Researcher: The target is a nuclear transport factor 2 family protein: MNNPRAHAASRATARETVERYYELIDNGEVEAIDTFVVEHFSADSFVHRPESLRGGGRLDGLERVRRFSTSAAKHSGGPGAMRIGTVLVDPCADGWNILVELHFRIGDNWSRAMEWWTFHDGKATGIQAFYWDTAAMLAPASANVETV

The starting minibinder is: SDKEQKAEVRATLKELRKEVKAVNKDPEKTKKGLDIINEAFDALAKEPATPELKIFGDLAIGDVRDIIKAMQ

Modeller: Every structure here, and every gain, loss or lack of change, is computed rather than measured.

Researcher: What does the first step, D2N, K54W and D63E, do?

Modeller: Binder Asp2 has no lasting contact, while on helix 3, Lys54 rests against target His75 and Asp63 forms a salt bridge with target Arg64. The variant is predicted to bind more tightly and becomes the incumbent, the design later steps build on. Trp54 and Glu63 keep those partners, though binder Pro51 eases off His75. A broad ring or a longer acid may help, but neither is isolated.

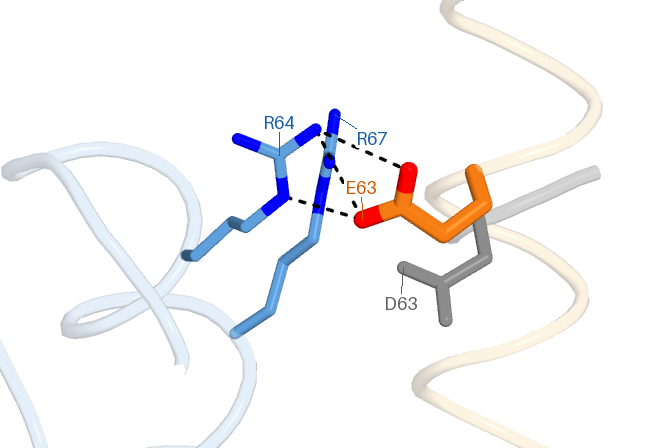
D63E beside target Arg64 and Arg67, with the old side chain gray, the new orange and target residues blue. In every panel, a dashed line is a polar contact in that particular model; a bond that most other predictions lack is treated as absent in the text.

Researcher: And A43F, on helix 2?

Modeller: Ala43 sits against target Arg54. Predicted binding is weaker, so the incumbent stays. Phe43 still meets Arg54, but binder Glu47 loses its salt bridge there, suggesting the ring crowds that pair.

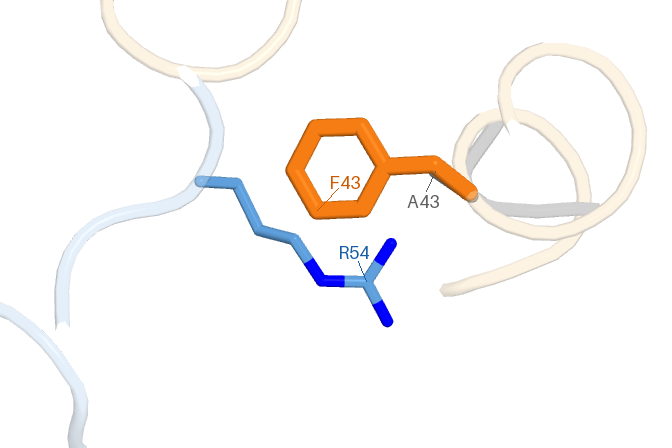
A43F beside target Arg54.

Researcher: What about E52V with E63S?

Modeller: These helix 3 glutamates pair with target Arg49 and Arg64 respectively, and Glu52 also contacts target Met137. This design is predicted to bind more weakly. Val52 only grazes target Arg54 and Met137, and Ser63 target Arg67. Losing one or both salt bridges is the likely cost.

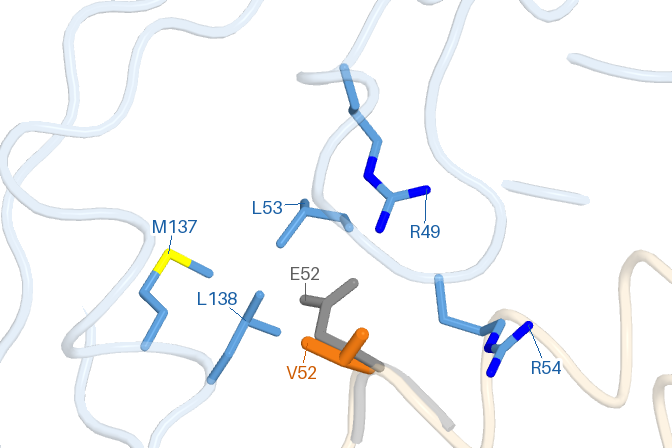
E52V near target Arg49, Arg54 and Met137.

Researcher: How does P51S fare?

Modeller: Pro51, at the start of helix 3, just brushes target His75. Modelled binding tightens, and Ser51 is carried forward. It settles against His75, while binder Thr50 gains contact with target Ile106. Removing proline's constraint may let this turn fit more closely.

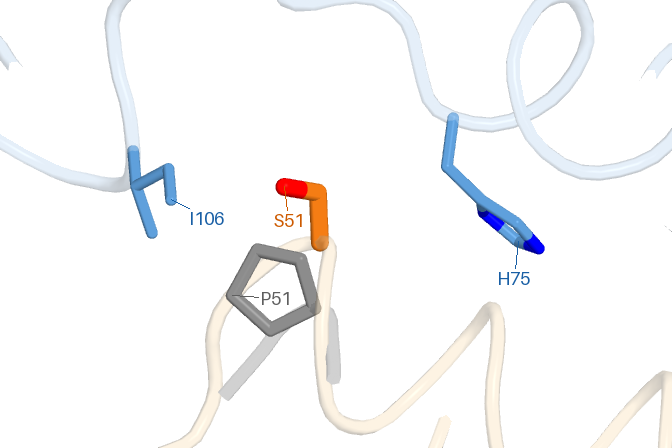
P51S with target His75 and Ile106.

Researcher: What follows from T50L, D58N and L59V?

Modeller: Loop residue Thr50 touches target Ile106. On helix 3, Asp58 hydrogen-bonds to target Ser71 and His75, and Leu59 nestles against the target's own Leu59, Arg67 and Phe68. The trio is predicted to bind far more weakly. The binder shifts, Leu50 and Asn58 hold no stable contacts, and Val59 meets target Arg67 and Ser71. Binder Ala43, Glu52 and Ile55 also lose packing. Lost hydrogen bonds and a shorter hydrophobic side chain could both contribute.

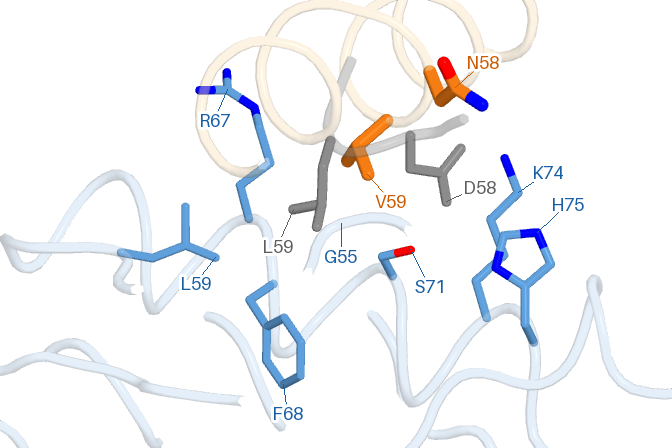
L59V and D58N near target Leu59, Arg67, Phe68, Ser71 and His75.

Researcher: And P48A with A60S?

Modeller: Pro48, in the loop before helix 3, skims target Ala139, while Ala60 on that helix has no regular partner. Expected binding is much weaker, and no reliable placement emerges. Such sparse contacts don't explain it.

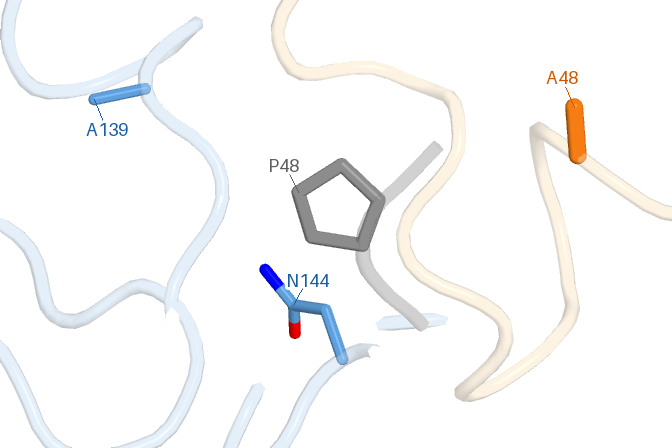
P48A laid onto the earlier design's pose, near target Ala139 and Asn144.

Researcher: What of E39Y, A43V and E52L?

Modeller: On helix 2, Glu39 makes a backbone hydrogen bond to target Arg54, which Ala43 also touches. Glu52 pairs with target Arg49 and lies against Ile106 and Met137. The prediction is far weaker binding. Val43 and Leu52 preserve the packing, but the salt bridge goes and Tyr39 hardly reaches Arg54. Packing apparently cannot replace the polar interactions.

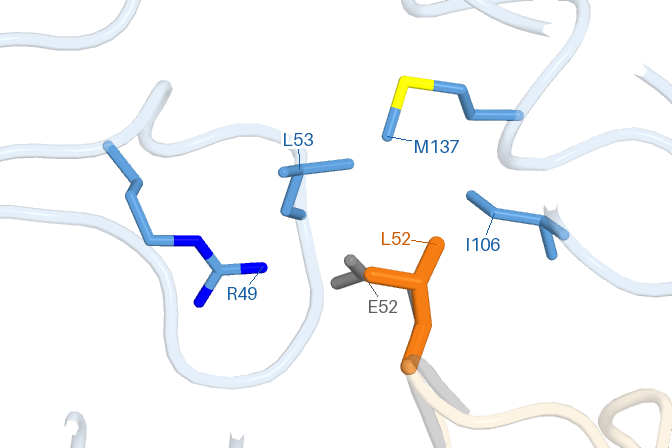
E52L among target Arg49, Ile106 and Met137.

Researcher: How about K46L, E47A and L59T?

Modeller: Lys46, ending helix 2, grazes target Arg54, and loop residue Glu47 forms a salt bridge with it. Binder Leu59 covers target Leu59, Arg67 and Phe68. This variant is predicted to bind much more weakly and has no dependable pose. Removing the charge or shrinking the leucine might be responsible.

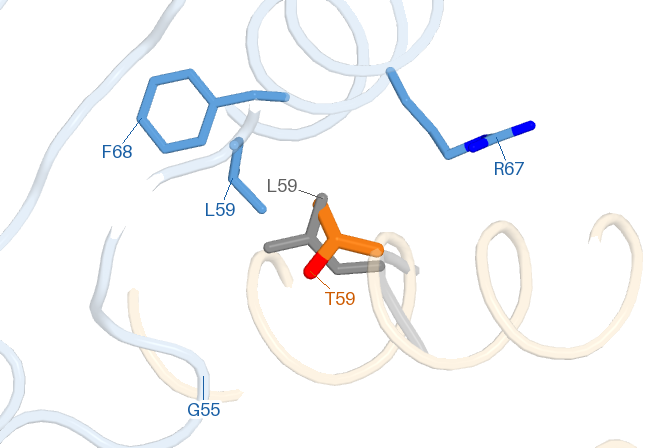
L59T near target Leu59, Arg67 and Phe68.

Researcher: What do K6M, E39Y and F56L do?

Modeller: Lys6 on helix 1 lacks a steady partner, Glu39 has its backbone bond to target Arg54, and Phe56 on helix 3 lies over target Arg54 and Gly55. Computed binding weakens sharply. Met6 remains unengaged, Tyr39 only brushes Arg54, and Leu56 keeps Arg54 but loses Gly55. Binder Leu53 gains Arg54, but Glu47 loses its packing there, Leu59 leaves target Phe68, and Glu63 loses a salt bridge to target Arg67. Leucine may cover this target loop less well than a flat ring, though the substitutions aren't separated.

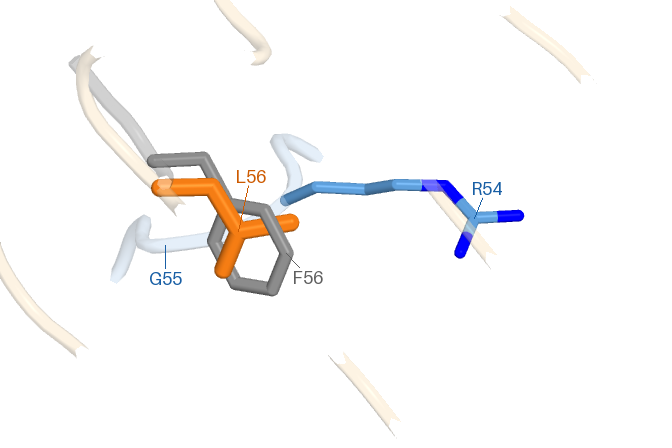
F56L beside target Arg54 and Gly55.

Researcher: And G62Q alone?

Modeller: Gly62, on helix 3, lightly touches target Arg67. The design is predicted to bind far more weakly. Gln62 presses against Arg67, but binder Glu63 loses its bridge to that arginine, and the two chains' Leu59 residues part. Glycine probably leaves room that Arg67 needs.

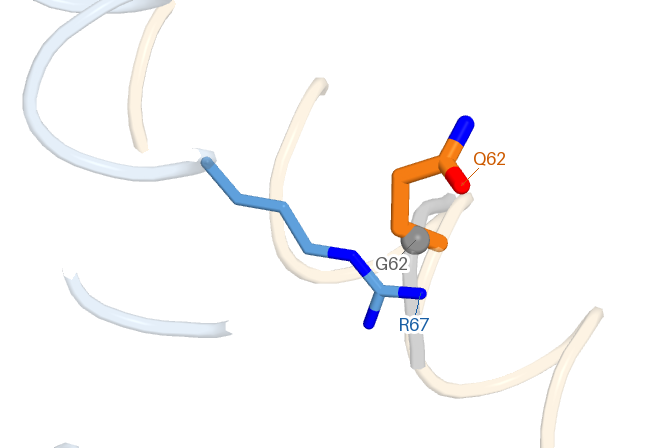
G62Q beside target Arg67.

Researcher: What if P48A accompanies G62Q?

Modeller: Pro48 and Gly62 make glancing contact with target Ala139 and Arg67 respectively. Modelled binding is again much weaker than the incumbent's. Ala48 meets target Ala141 and Gln62 meets Arg67, but the same two interactions disappear, so G62Q could account for the loss.

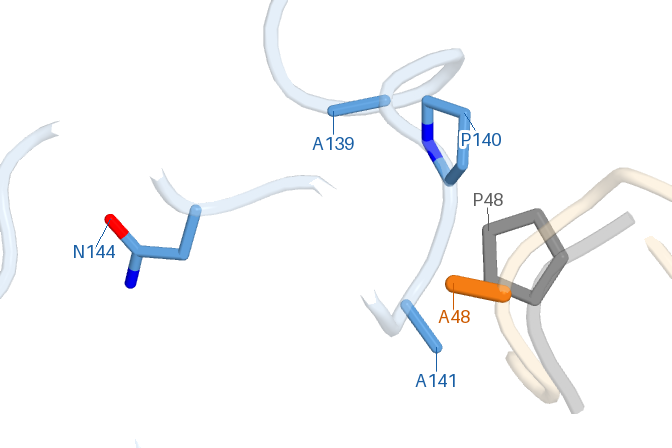
P48A near target Ala139 and Ala141.

Researcher: What about A40M with F56Y?

Modeller: Ala40, on helix 2, has no persistent contact, and Phe56 covers target Arg54 and Gly55. The pair is predicted to bind more tightly and joins the incumbent. Met40 finds no steady partner, Tyr56 keeps both contacts, and binder Ile55 gains packing against target His75. Retaining a ring plausibly suits the target loop, but neither substitution can be credited alone.

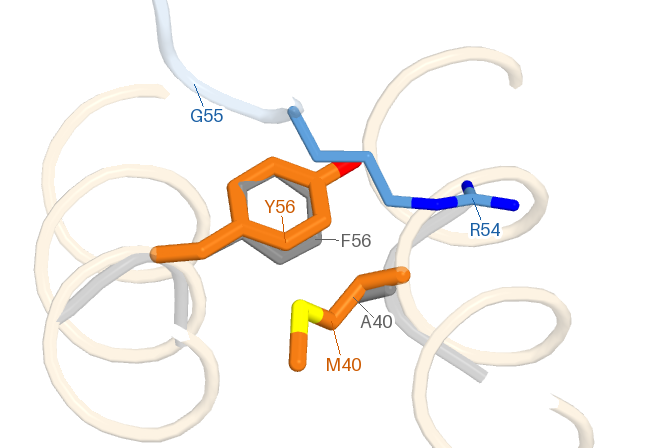
F56Y and A40M with target Arg54 and Gly55.

Researcher: How does P48I compare?

Modeller: Pro48 now rests on target Ala141. Predicted binding falls steeply, leaving no trustworthy pose. Every variant replacing this proline fares poorly, perhaps because its rigidity shapes the binder's loop.

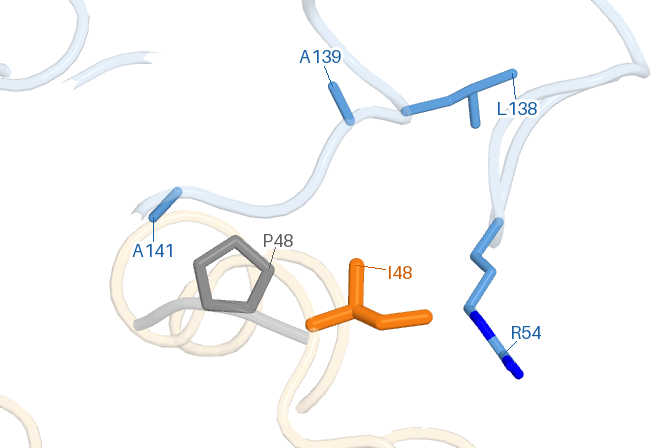
P48I laid onto the earlier design's pose, near target Arg54, Ala139 and Ala141.

Researcher: And G62V, E63R and D66G?

Modeller: Along helix 3, Gly62 skims target Arg67, Glu63 pairs with Arg64 and Arg67, and Asp66 with Arg67. The result is expected to bind far more weakly and cannot be placed with confidence. Removing two acids and adding a positive charge beside arginines is probably unfavorable, and valine may add crowding.

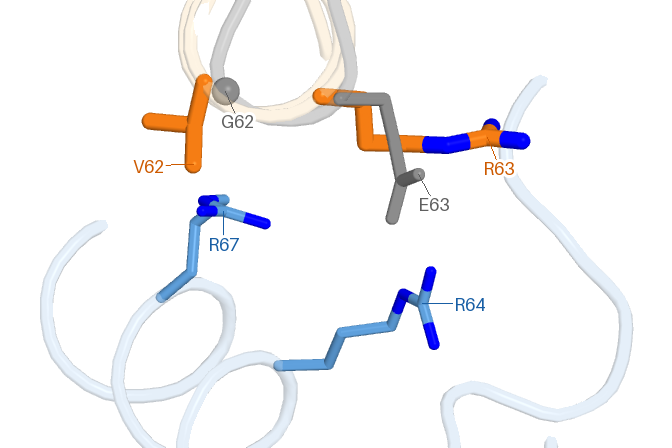
E63R and G62V laid onto the earlier design's pose, beside target Arg64 and Arg67.

Researcher: What comes of A43S, E47D and D58F?

Modeller: Ala43 and Glu47 hold target Arg54. Asp58 hydrogen-bonds to target Ser71 and His75 and now pairs with Lys74. Computed binding is much weaker, with no convincing pose. Phenylalanine cannot supply those polar bonds, and the shorter Asp47 might miss Arg54.

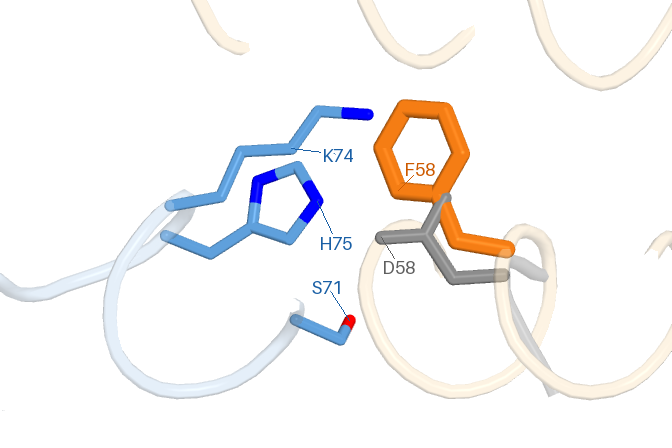
D58F laid onto the earlier design's pose, near target Ser71, Lys74 and His75.

Researcher: What about E52K with Y56K?

Modeller: Glu52 pairs with target Arg49 and touches Met137, while Tyr56 covers target Arg54 and Gly55. This design is predicted to bind far more weakly. The pose moves, Lys52 hydrogen-bonds to Met137's backbone, and Lys56 scarcely reaches Gly55. Binder Thr50 loses target Ile106, and Glu63 its bridge to target Arg67. The nearby arginines likely repel the lysines.

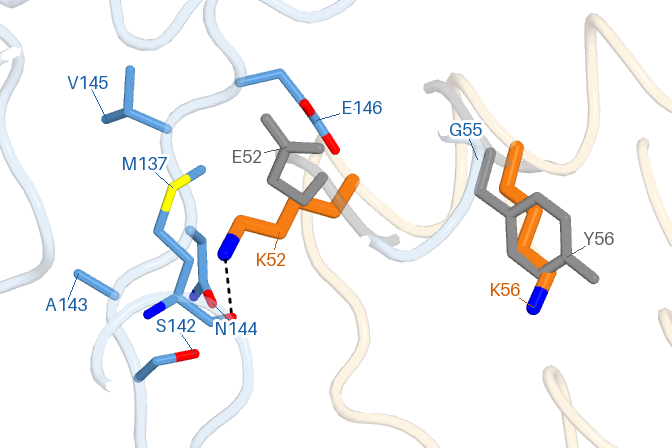
E52K and Y56K with target Gly55 and Met137.

Researcher: Which design is best overall?

Modeller: The incumbent carrying D2N, A40M, P51S, K54W, F56Y and D63E is predicted to bind far more tightly than the start, with a confidently modelled interface. Its sequence is: SNKEQKAEVRATLKELRKEVKAVNKDPEKTKKGLDIINEMFDALAKEPATSELWIYGDLAIGEVRDIIKAMQ

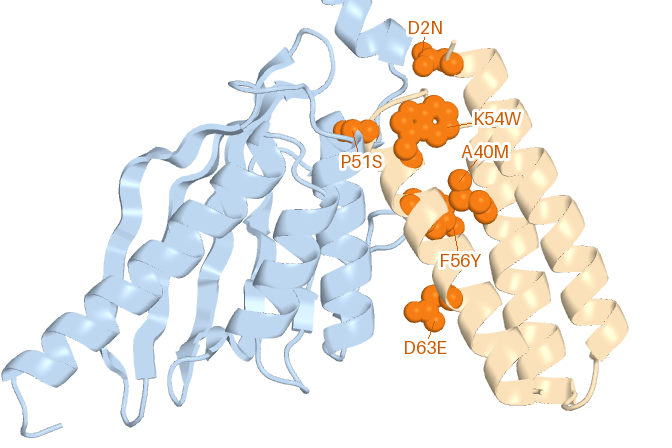
The final complex, with the target pale blue, the binder pale orange and side chains differing from the start as orange spheres.

Researcher: What does this target want from a binder?

Modeller: The predictions favor acids facing its basic residues: binder Asp42 and Glu47 at target Arg54, Glu52 at Arg49, Asp58 at Lys74, Glu63 at Arg64 and Arg67, and Asp66 at Arg67. They also favor hydrophobic binder Ile55 and Leu59 against target Phe68, an aromatic ring at 56 over target Arg54 and Gly55, and Ser51 and Trp54 beside target His75.

On the binder, they favor keeping Pro48 and avoiding bulk at 43 and 62, positive charges facing the arginines, and loss of Asp58's hydrogen bonds. Single substitutions support the preferences at 43, 48, 51 and 62; the rest are inferred from contacts and combined changes.